The target is a lipocalin-like protein from Hymenobacter.

Target sequence: MQRVRLFWLVCLALSLSAGCKKEKTDSKAALLLDKNWQVQAISITSTGAQAGTVDGYALLQPCEKDNYLRFSADKTLEQNEGANRCADKPQQSKGSWDVHPDYTTISLQLPEYSRVAAVQMDIVTLEESRLVLKSTVVQPDQTVVTLTTFGVQ

Starting minibinder sequence: QELAAFFDEDLFERLASMNFDFAIIFLIQFFAENLDGADFRELFRAYIEFRRSGGRDPEARRRFERLLRRFRRRYERRERRERQ

In silico complex, binder last:
Amino acid sequence: MQRVRLFWLVCLALSLSAGCKKEKTDSKAALLLDKNWQVQAISITSTGAQAGTVDGYALLQPCEKDNYLRFSADKTLEQNEGANRCADKPQQSKGSWDVHPDYTTISLQLPEYSRVAAVQMDIVTLEESRLVLKSTVVQPDQTVVTLTTFGVQ
Amino acid sequence: QELAAFFDEDLFERLASMNFDFAIIFLIQFFAENLDGADFRELFRAYIEFRRSGGRDPEARRRFERLLRRFRRRYERRERRERQ
Repeated sequence: MQRVRLFWLVCLALSLSAGCKKEKTDSKAALLLDKNWQVQAISITSTGAQAGTVDGYALLQPCEKDNYLRFSADKTLEQNEGANRCADKPQQSKGSWDVHPDYTTISLQLPEYSRVAAVQMDIVTLEESRLVLKSTVVQPDQTVVTLTTFGVQ
Repeated sequence: QELAAFFDEDLFERLASMNFDFAIIFLIQFFAENLDGADFRELFRAYIEFRRSGGRDPEARRRFERLLRRFRRRYERRERRERQ
């Protein structure tokens, strides 16, 4: 009798804790979901044997600058060409995304990468109209860091 | 799957047809982790040269295509030796 009542109370407490995590996750999800995330900056920095920085945004063609990513709650990722579609490219491509529950990392999988694992990146910034993703790769003789900054269209 | 199989016949067309922001993420995440440092730097330079022309420089295009095929052959040979 007493053990059954205590078990019920513990289960209720755990449910309340899960609810708090759900609210926090929903708040972060609302920042990411259903927005047209357009690239505004790309920085590629290498240290070590080939030190230097490349301005990746300067290498975008005009037809690539209005492209966007859109994240949907069903874990669908859309890559869309925007108003100025590059020649011979589809208007949109569909892939998938996932995010660590604490919103520290995100993984992206696009059809063009179907033969490799999802690309995983650190979430440096996630705000109402600003998303910054970081890829860090360490080799024996260099470290390569890519920062990609998105704004909302 | 072995690194050489990733350099399949469709890789150039996938990289050429992808928007730069996704192709460069792919190049950096996968190739920097898996290639020798010199090979990665050569691949990265060739891809950037190809992109600077907007894909309109046929010499840069041919150089990049030949490089991908050369890497496939190199890594196929290396991987065969390692299995023996």

All structures and binding effects described here come from computation, not from measurement.

The predicted effect of E33M on binding is neutral. In the starting design, Glu33 of the binder's helix 2 rests against target Val137, whereas methionine only grazes it. The more hydrophobic side chain thus finds no additional surface to cover, and the starting design remains the parent, the best design so far and the basis for the next variant.

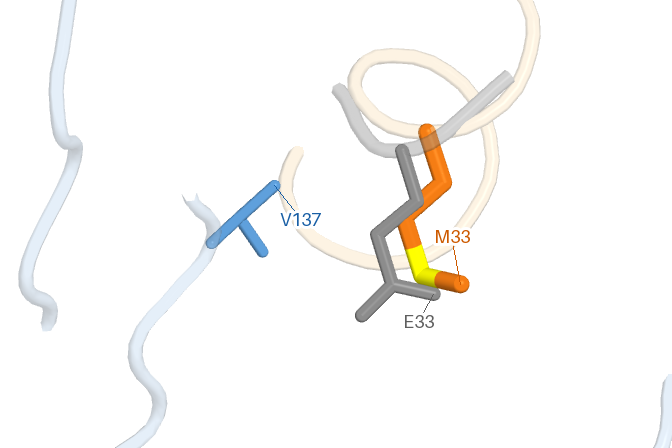
E33M beside target Val137, with the old side chain in gray, the new one in orange and the target in blue. Each close-up shows one of several predicted models, with close polar atoms joined by dashes; a bond that most other predictions lack is treated as absent in the text.

Variant F20L/R45A has a predicted affinity similar to the parent's. In helix 2, Leu20 keeps the backbone hydrogen bond to target Glu64 and the packing against Leu59 and Leu60, but does not reach Ile42 and Gly56 as the phenylalanine does. In helix 3, Ala45 gives up only a marginal contact with target Gln50. New contacts, including a hydrogen bond from binder Asp21 to target Asn67, may offset these losses. Neither mutation is kept.

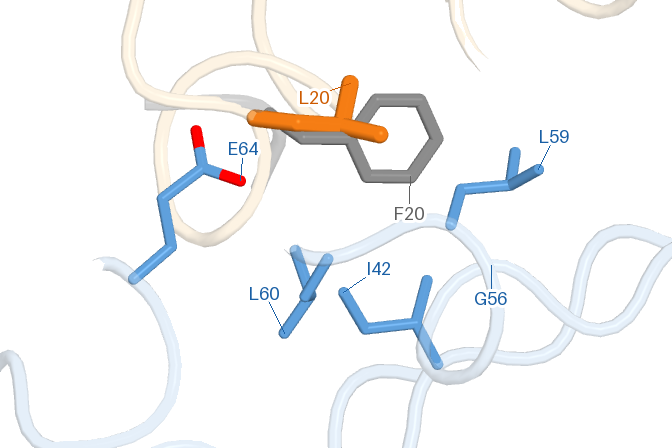
F20L with target Ile42, Gly56, Leu59, Leu60 and Glu64.

When F22W/I25Q is applied, binding to the target is expected to strengthen. Both positions lie in helix 2. Like the phenylalanine before it, Trp22 lies against target Leu69, Leu110 and Tyr113. It loses a backbone hydrogen bond to Tyr113, but reaches Leu108 and forms a hydrogen bond with Gln79. An indole plausibly suits this site because it combines a broad nonpolar face with a hydrogen-bond donor. Gln25 retains the contact with target Val119, exchanges Met121 for Thr146, and bonds to Ser135 in place of binder Gln29. The gain cannot be assigned to either mutation alone, and the double mutant becomes the parent.

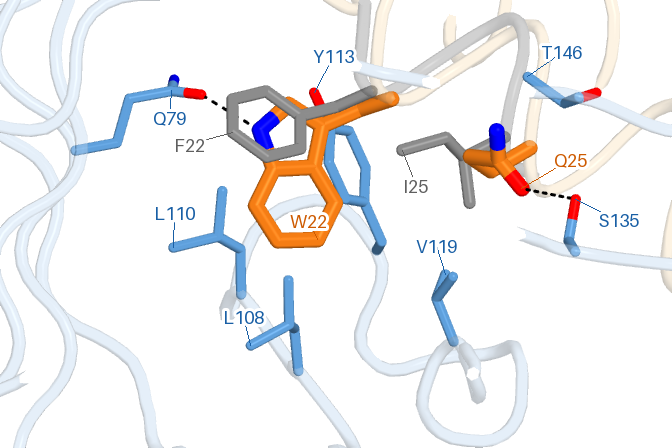
F22W/I25Q with target Gln79, Leu108, Leu110, Tyr113, Val119, Ser135 and Thr146.

The N19Y variant's modelled binding parallels that of the parent. Asn19, in the loop before helix 2, forms hydrogen bonds with target Gln79, Glu81 and Lys89. Tyrosine keeps the bond to Glu81, spreads over these residues as well as Glu64 and Cys86, and adds a backbone bond to target Tyr113. Exchanging polar bonds for ring packing appears to be an even trade, and Asn19 stays.

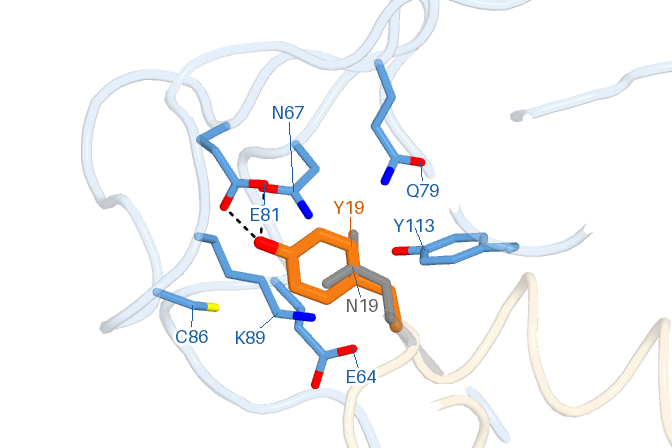
N19Y with target Glu64, Gln79, Glu81, Cys86, Lys89 and Tyr113.

The model suggests that Q25L leaves affinity about where it was. Leucine cannot form the glutamine's hydrogen bond to target Ser135, but it keeps the contacts with Val119 and Thr146 and adds Met121, while binder Gln29 resumes bonding to the serine. Position 25 therefore seems to accept either a polar or an aliphatic side chain, perhaps because a neighbor can satisfy Ser135. The parent retains Gln25.

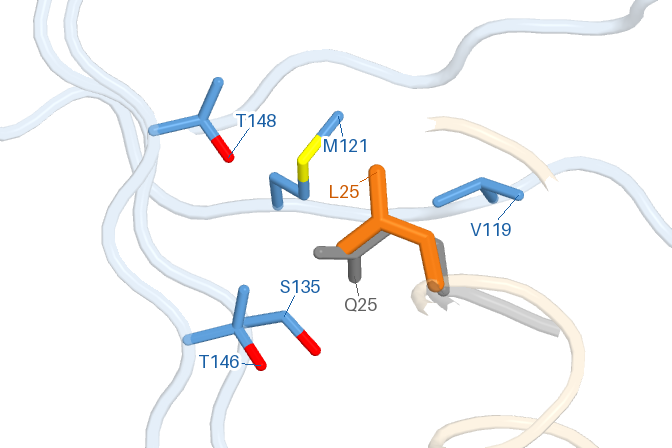
Q25L with target Val119, Met121, Ser135, Thr146 and Thr148.

I24F is a predicted loss for binding. At this helix 2 position, both side chains contact target Ile44, so the larger ring acquires no new partner. Binder Ile28 loses its contact with target Val144, while binder Phe40 comes against Val144 and Gln142. The added bulk may disturb neighboring packing, although the contacts do not clearly explain the loss. The mutation is discarded.

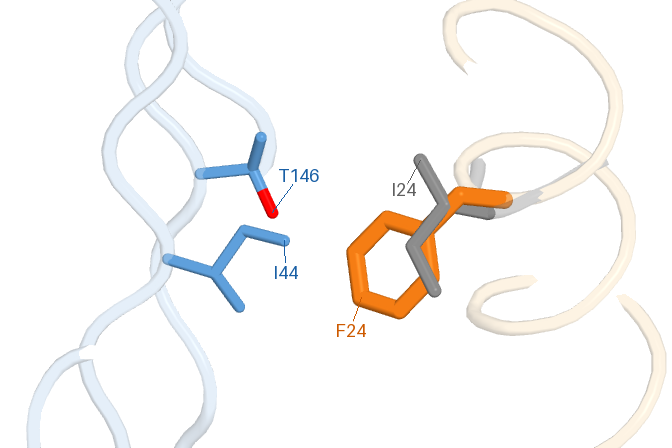
I24F with target Ile44 and Thr146.

The computed effect of I28M on binding is favorable. Ile28, in helix 2, contacts target Val137 and Val144. Methionine keeps both and extends to Ser135, Thr136 and Thr146, probably because its longer, unbranched chain can follow the surface of these strands. Binder Gln29 also regains its hydrogen bond to target Ser135, although binder Gln25 and Phe44 lose contact with target Thr146 and Val54, respectively. I28M is carried forward in the new parent.

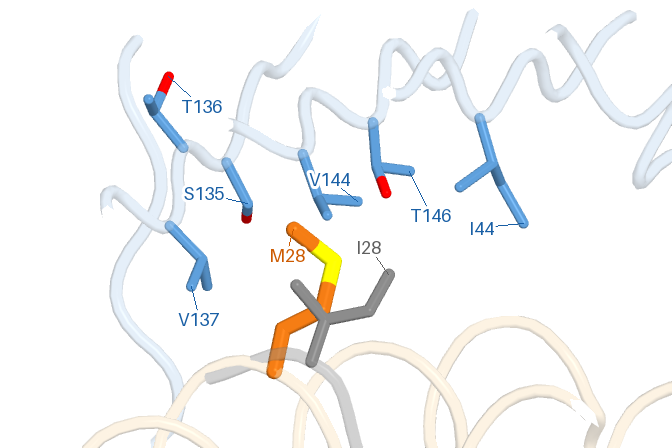
I28M with target Ile44, Ser135, Thr136, Val137, Val144 and Thr146.

For variant M18K/R45L, predicted affinity is far lower than the parent's. In the loop after helix 1, Lys18 keeps the methionine's contact with target Tyr113 and adds Glu112, without forming a salt bridge. Leu45, like the arginine, only brushes target Gln50. The losses appear elsewhere: binder Trp22 no longer bonds to target Gln79, and binder Met28 withdraws from target Ser135 and Thr146. A poorer fit of helix 2 may underlie the drop, but neither mutation can be singled out, and both are rejected.

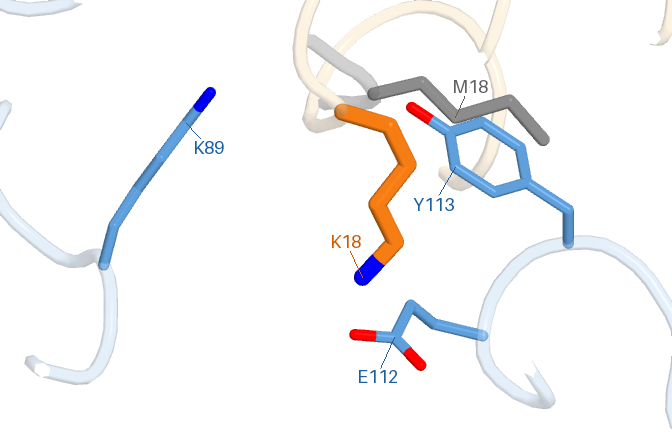
M18K with target Lys89, Glu112 and Tyr113.

With R41W applied, binding is expected to persist essentially unchanged. Arg41, in helix 3, forms a salt bridge with target Asp141 and lies along Gln50 and Gln142. Tryptophan gives up the charge pair, but adds contacts with target Ser46 and Val144 and a hydrogen bond to Gln142. The extra surface seems only to compensate for what is lost, so the parent keeps Arg41.

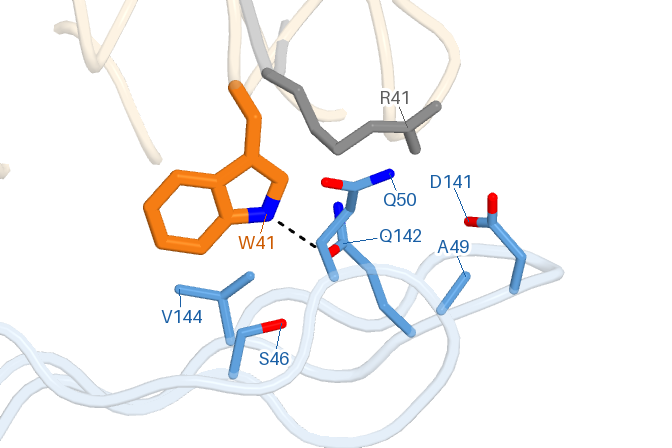
R41W with target Ser46, Gln50, Asp141, Gln142 and Val144.

The G55L variant outperforms the parent in predicted binding. Gly55, in the loop after helix 3, has no stable contact with the target, whereas leucine reaches target Gln61. Nearby, binder Arg51 trades a hydrogen bond to the backbone of target Leu59 for packing against that residue. The new side chain probably extends the edge of the interface, and replacing glycine may also make the loop less flexible. This variant becomes the parent.

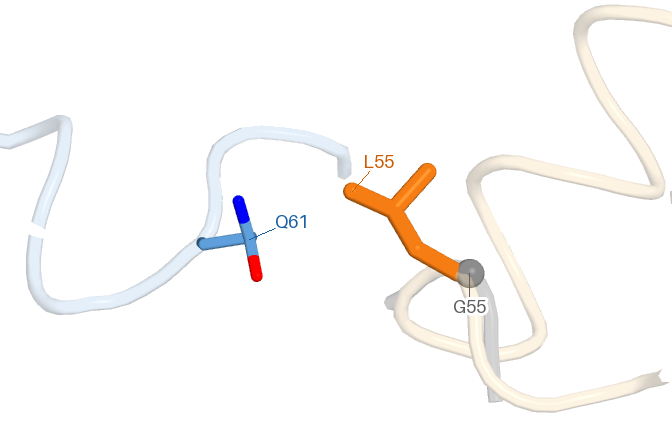
G55L with target Gln61.

The model suggests that R51D leaves affinity far lower than before. Arg51, in helix 3, lies against target Leu59 and forms a salt bridge with Glu64. The short, negatively charged aspartate does neither and instead touches target Val54. The binder shifts on the target, and hydrogen bonds from binder Arg14 to the target Tyr113 backbone and from binder Asn19 to target Lys89 disappear. The arginine therefore appears to help position the whole binder, and it is retained.

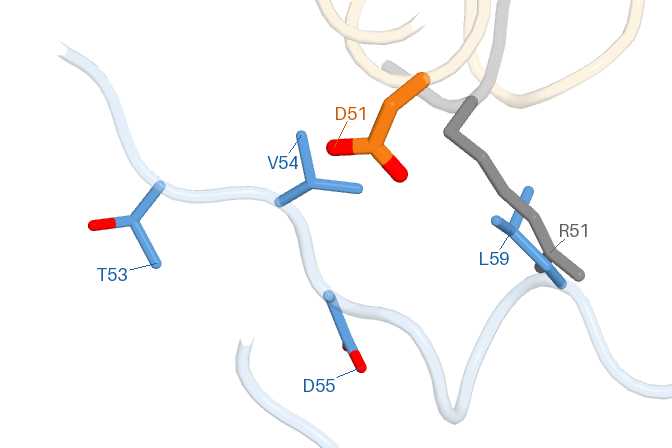
R51D with target Thr53, Val54, Asp55 and Leu59, the parent binder superposed on the variant's pose.

D21F/A32G is predicted to be binding-neutral. Near the start of helix 2, Asp21 makes only glancing contact with target Val39, Ile42 and Leu60, whereas phenylalanine reaches a largely hydrophobic patch of Leu108, Met121, Thr148 and Phe150. Farther along the helix, Gly32 keeps the backbone hydrogen bond to target Gln139 but loses the alanine's contact with Val137. Binder Asn19 also loses hydrogen bonds to target Lys89 and Tyr113. Gains and losses may cancel, though the separate effects are unknown. The parent is unchanged.

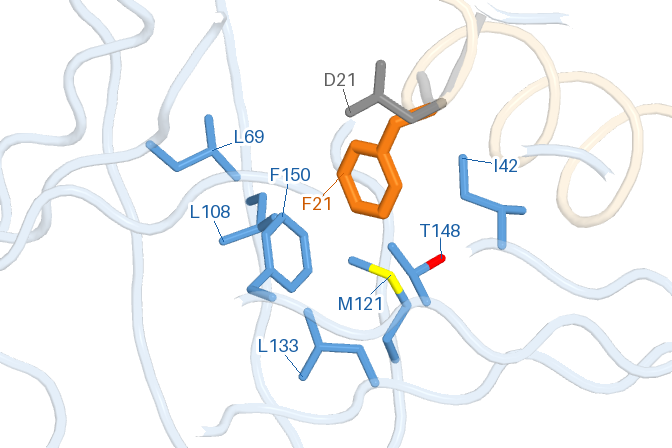
D21F with target Ile42, Leu69, Leu108, Met121, Leu133, Thr148 and Phe150.

The predicted effect of A5I/R51Q on binding is strongly detrimental. In the parent, Ala5 of the N-terminal loop touches target Val116, and Arg51 engages target Leu59 and Glu64. The variant cannot be placed reliably on the target, so its contacts are unknown. Uncharged glutamine cannot form the salt bridge, which would fit the R51D result, but the bulkier Ile5 may also contribute. Both mutations are discarded.

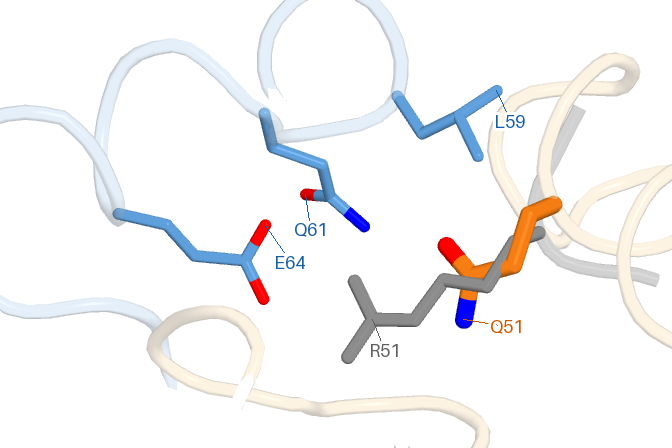
R51Q with target Leu59, Gln61 and Glu64.

Variant I48F shows a computed affinity close to the parent's. Ile48, in helix 3, contacts target Leu59, and phenylalanine additionally reaches Ile44 and Val54. However, binder Phe44 loses its own contact with target Ile44, suggesting that the ring partly takes over surface that is already covered. Ile48 stays.

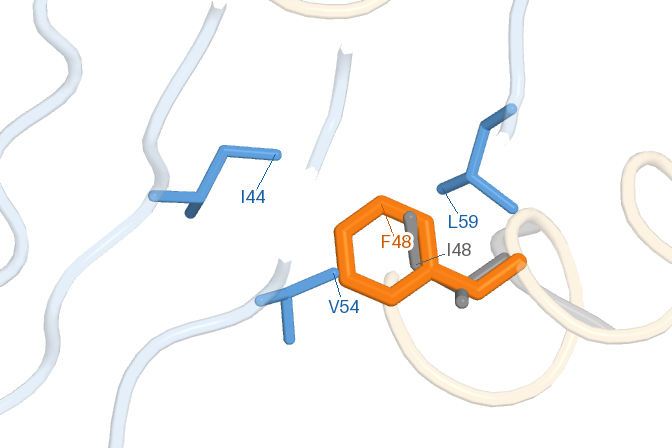
I48F with target Ile44, Val54 and Leu59.

When E33Q is introduced, predicted binding holds steady. In the current parent, Glu33 has no persistent contact with the target, and glutamine makes none either. Binder Phe6 gains a contact with target Ser114, without evident benefit. Together with E33M, this suggests that the charge at position 33 matters little, and the mutation is not adopted.

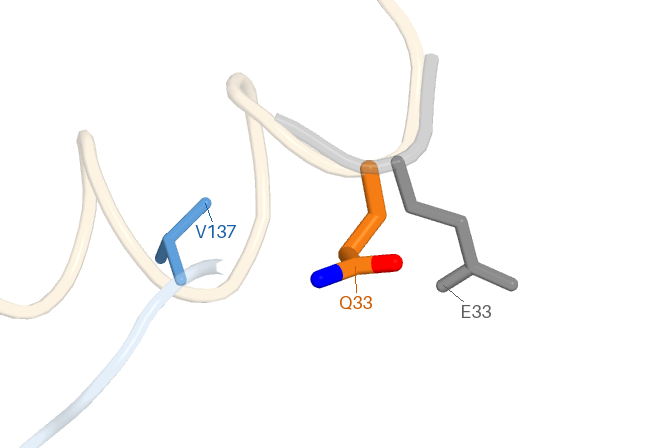
E33Q with target Val137.

The R45H variant's predicted binding is on a par with the parent's. Arg45 forms a hydrogen bond with target Gln50 in this parent, whereas the shorter histidine makes no lasting contact. That bond to a target loop seems to contribute little, consistent with the neutral result for F20L/R45A. The parent keeps Arg45.

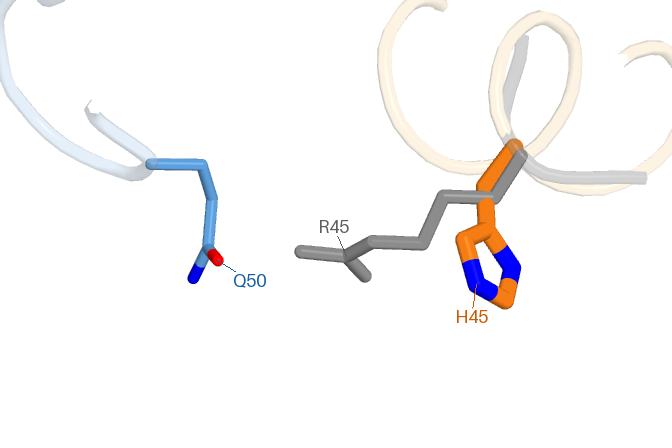
R45H with target Gln50.

According to the model, D21V/M28W leaves affinity lower than before. Val21 settles against target Val39, which the aspartate only skims. Trp28 keeps the contact with target Val144 and gains Ile44, but abandons Ser135, Val137 and Thr146. Hydrogen bonds from binder Arg14 and Asn19 to target Tyr113 and Lys89, respectively, are also lost. A rigid indole may follow the strands less well than methionine does, although its effect cannot be separated from that of D21V. Neither mutation is kept.

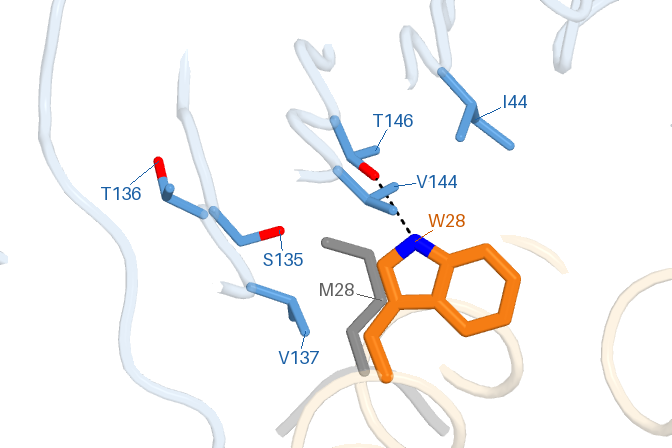
M28W with target Ile44, Ser135, Thr136, Val137, Val144 and Thr146.

A32S is binding-neutral in the prediction. Like alanine, serine at this helix 2 position touches target Val137 and bonds through its backbone to Gln139. The added hydroxyl finds no new partner on the target, which probably explains the lack of change, and Ala32 is retained.

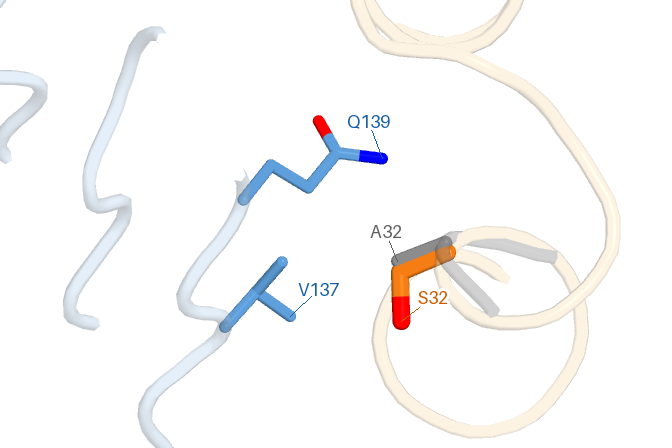
A32S with target Val137 and Gln139.

The best design overall is F22W/I25Q/I28M/G55L. It is predicted to bind far better than the starting design, and its interface is modelled with confidence.

Final sequence: QELAAFFDEDLFERLASMNFDWAIQFLMQFFAENLDGADFRELFRAYIEFRRSGLRDPEARRRFERLLRRFRRRYERRERRERQ

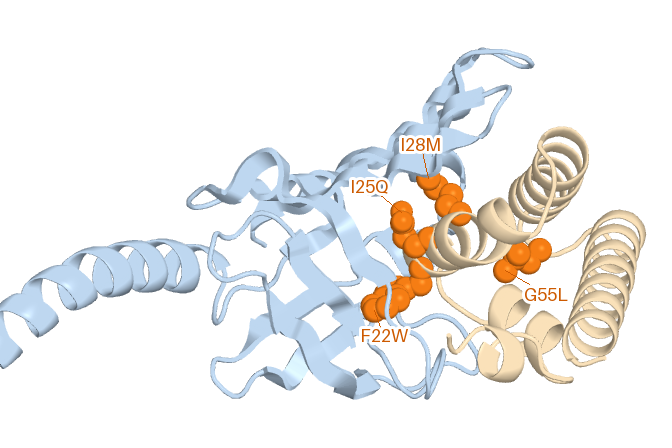
The final complex, with the target in pale blue, the binder in pale orange and the side chains of F22W/I25Q/I28M/G55L as orange spheres.

Against this target, the predictions favor a binder whose helix 2 supplies closely fitted nonpolar side chains alongside well-placed hydrogen bonds. Binder Phe20 covers the patch around target Ile42, Leu59 and Leu60, and Ile24 meets target Ile44. Trp22, favored in combination with Gln25, lies among target Leu108, Leu110 and Tyr113 while bonding to Gln79. Position 25 accepts glutamine or leucine, with binder Gln29 also available to bond to target Ser135. At position 28, flexible methionine is preferred across target Ser135, Val137, Val144 and Thr146.

Outside helix 2, the predictions favor a long, positively charged side chain at position 51, where arginine pairs with target Glu64, and leucine over glycine at position 55, next to target Gln61. Binder positions 19, 32, 33, 41, 45 and 48 tolerate the single substitutions examined but gain nothing from them, even where a larger ring touches more of the target. The predictions argue against phenylalanine at position 24 and aspartate at position 51, and against the pairs M18K/R45L, A5I/R51Q and D21V/M28W. Added bulk appears most useful where it reaches fresh target surface while preserving the fit of helix 2 and the Arg51 salt bridge.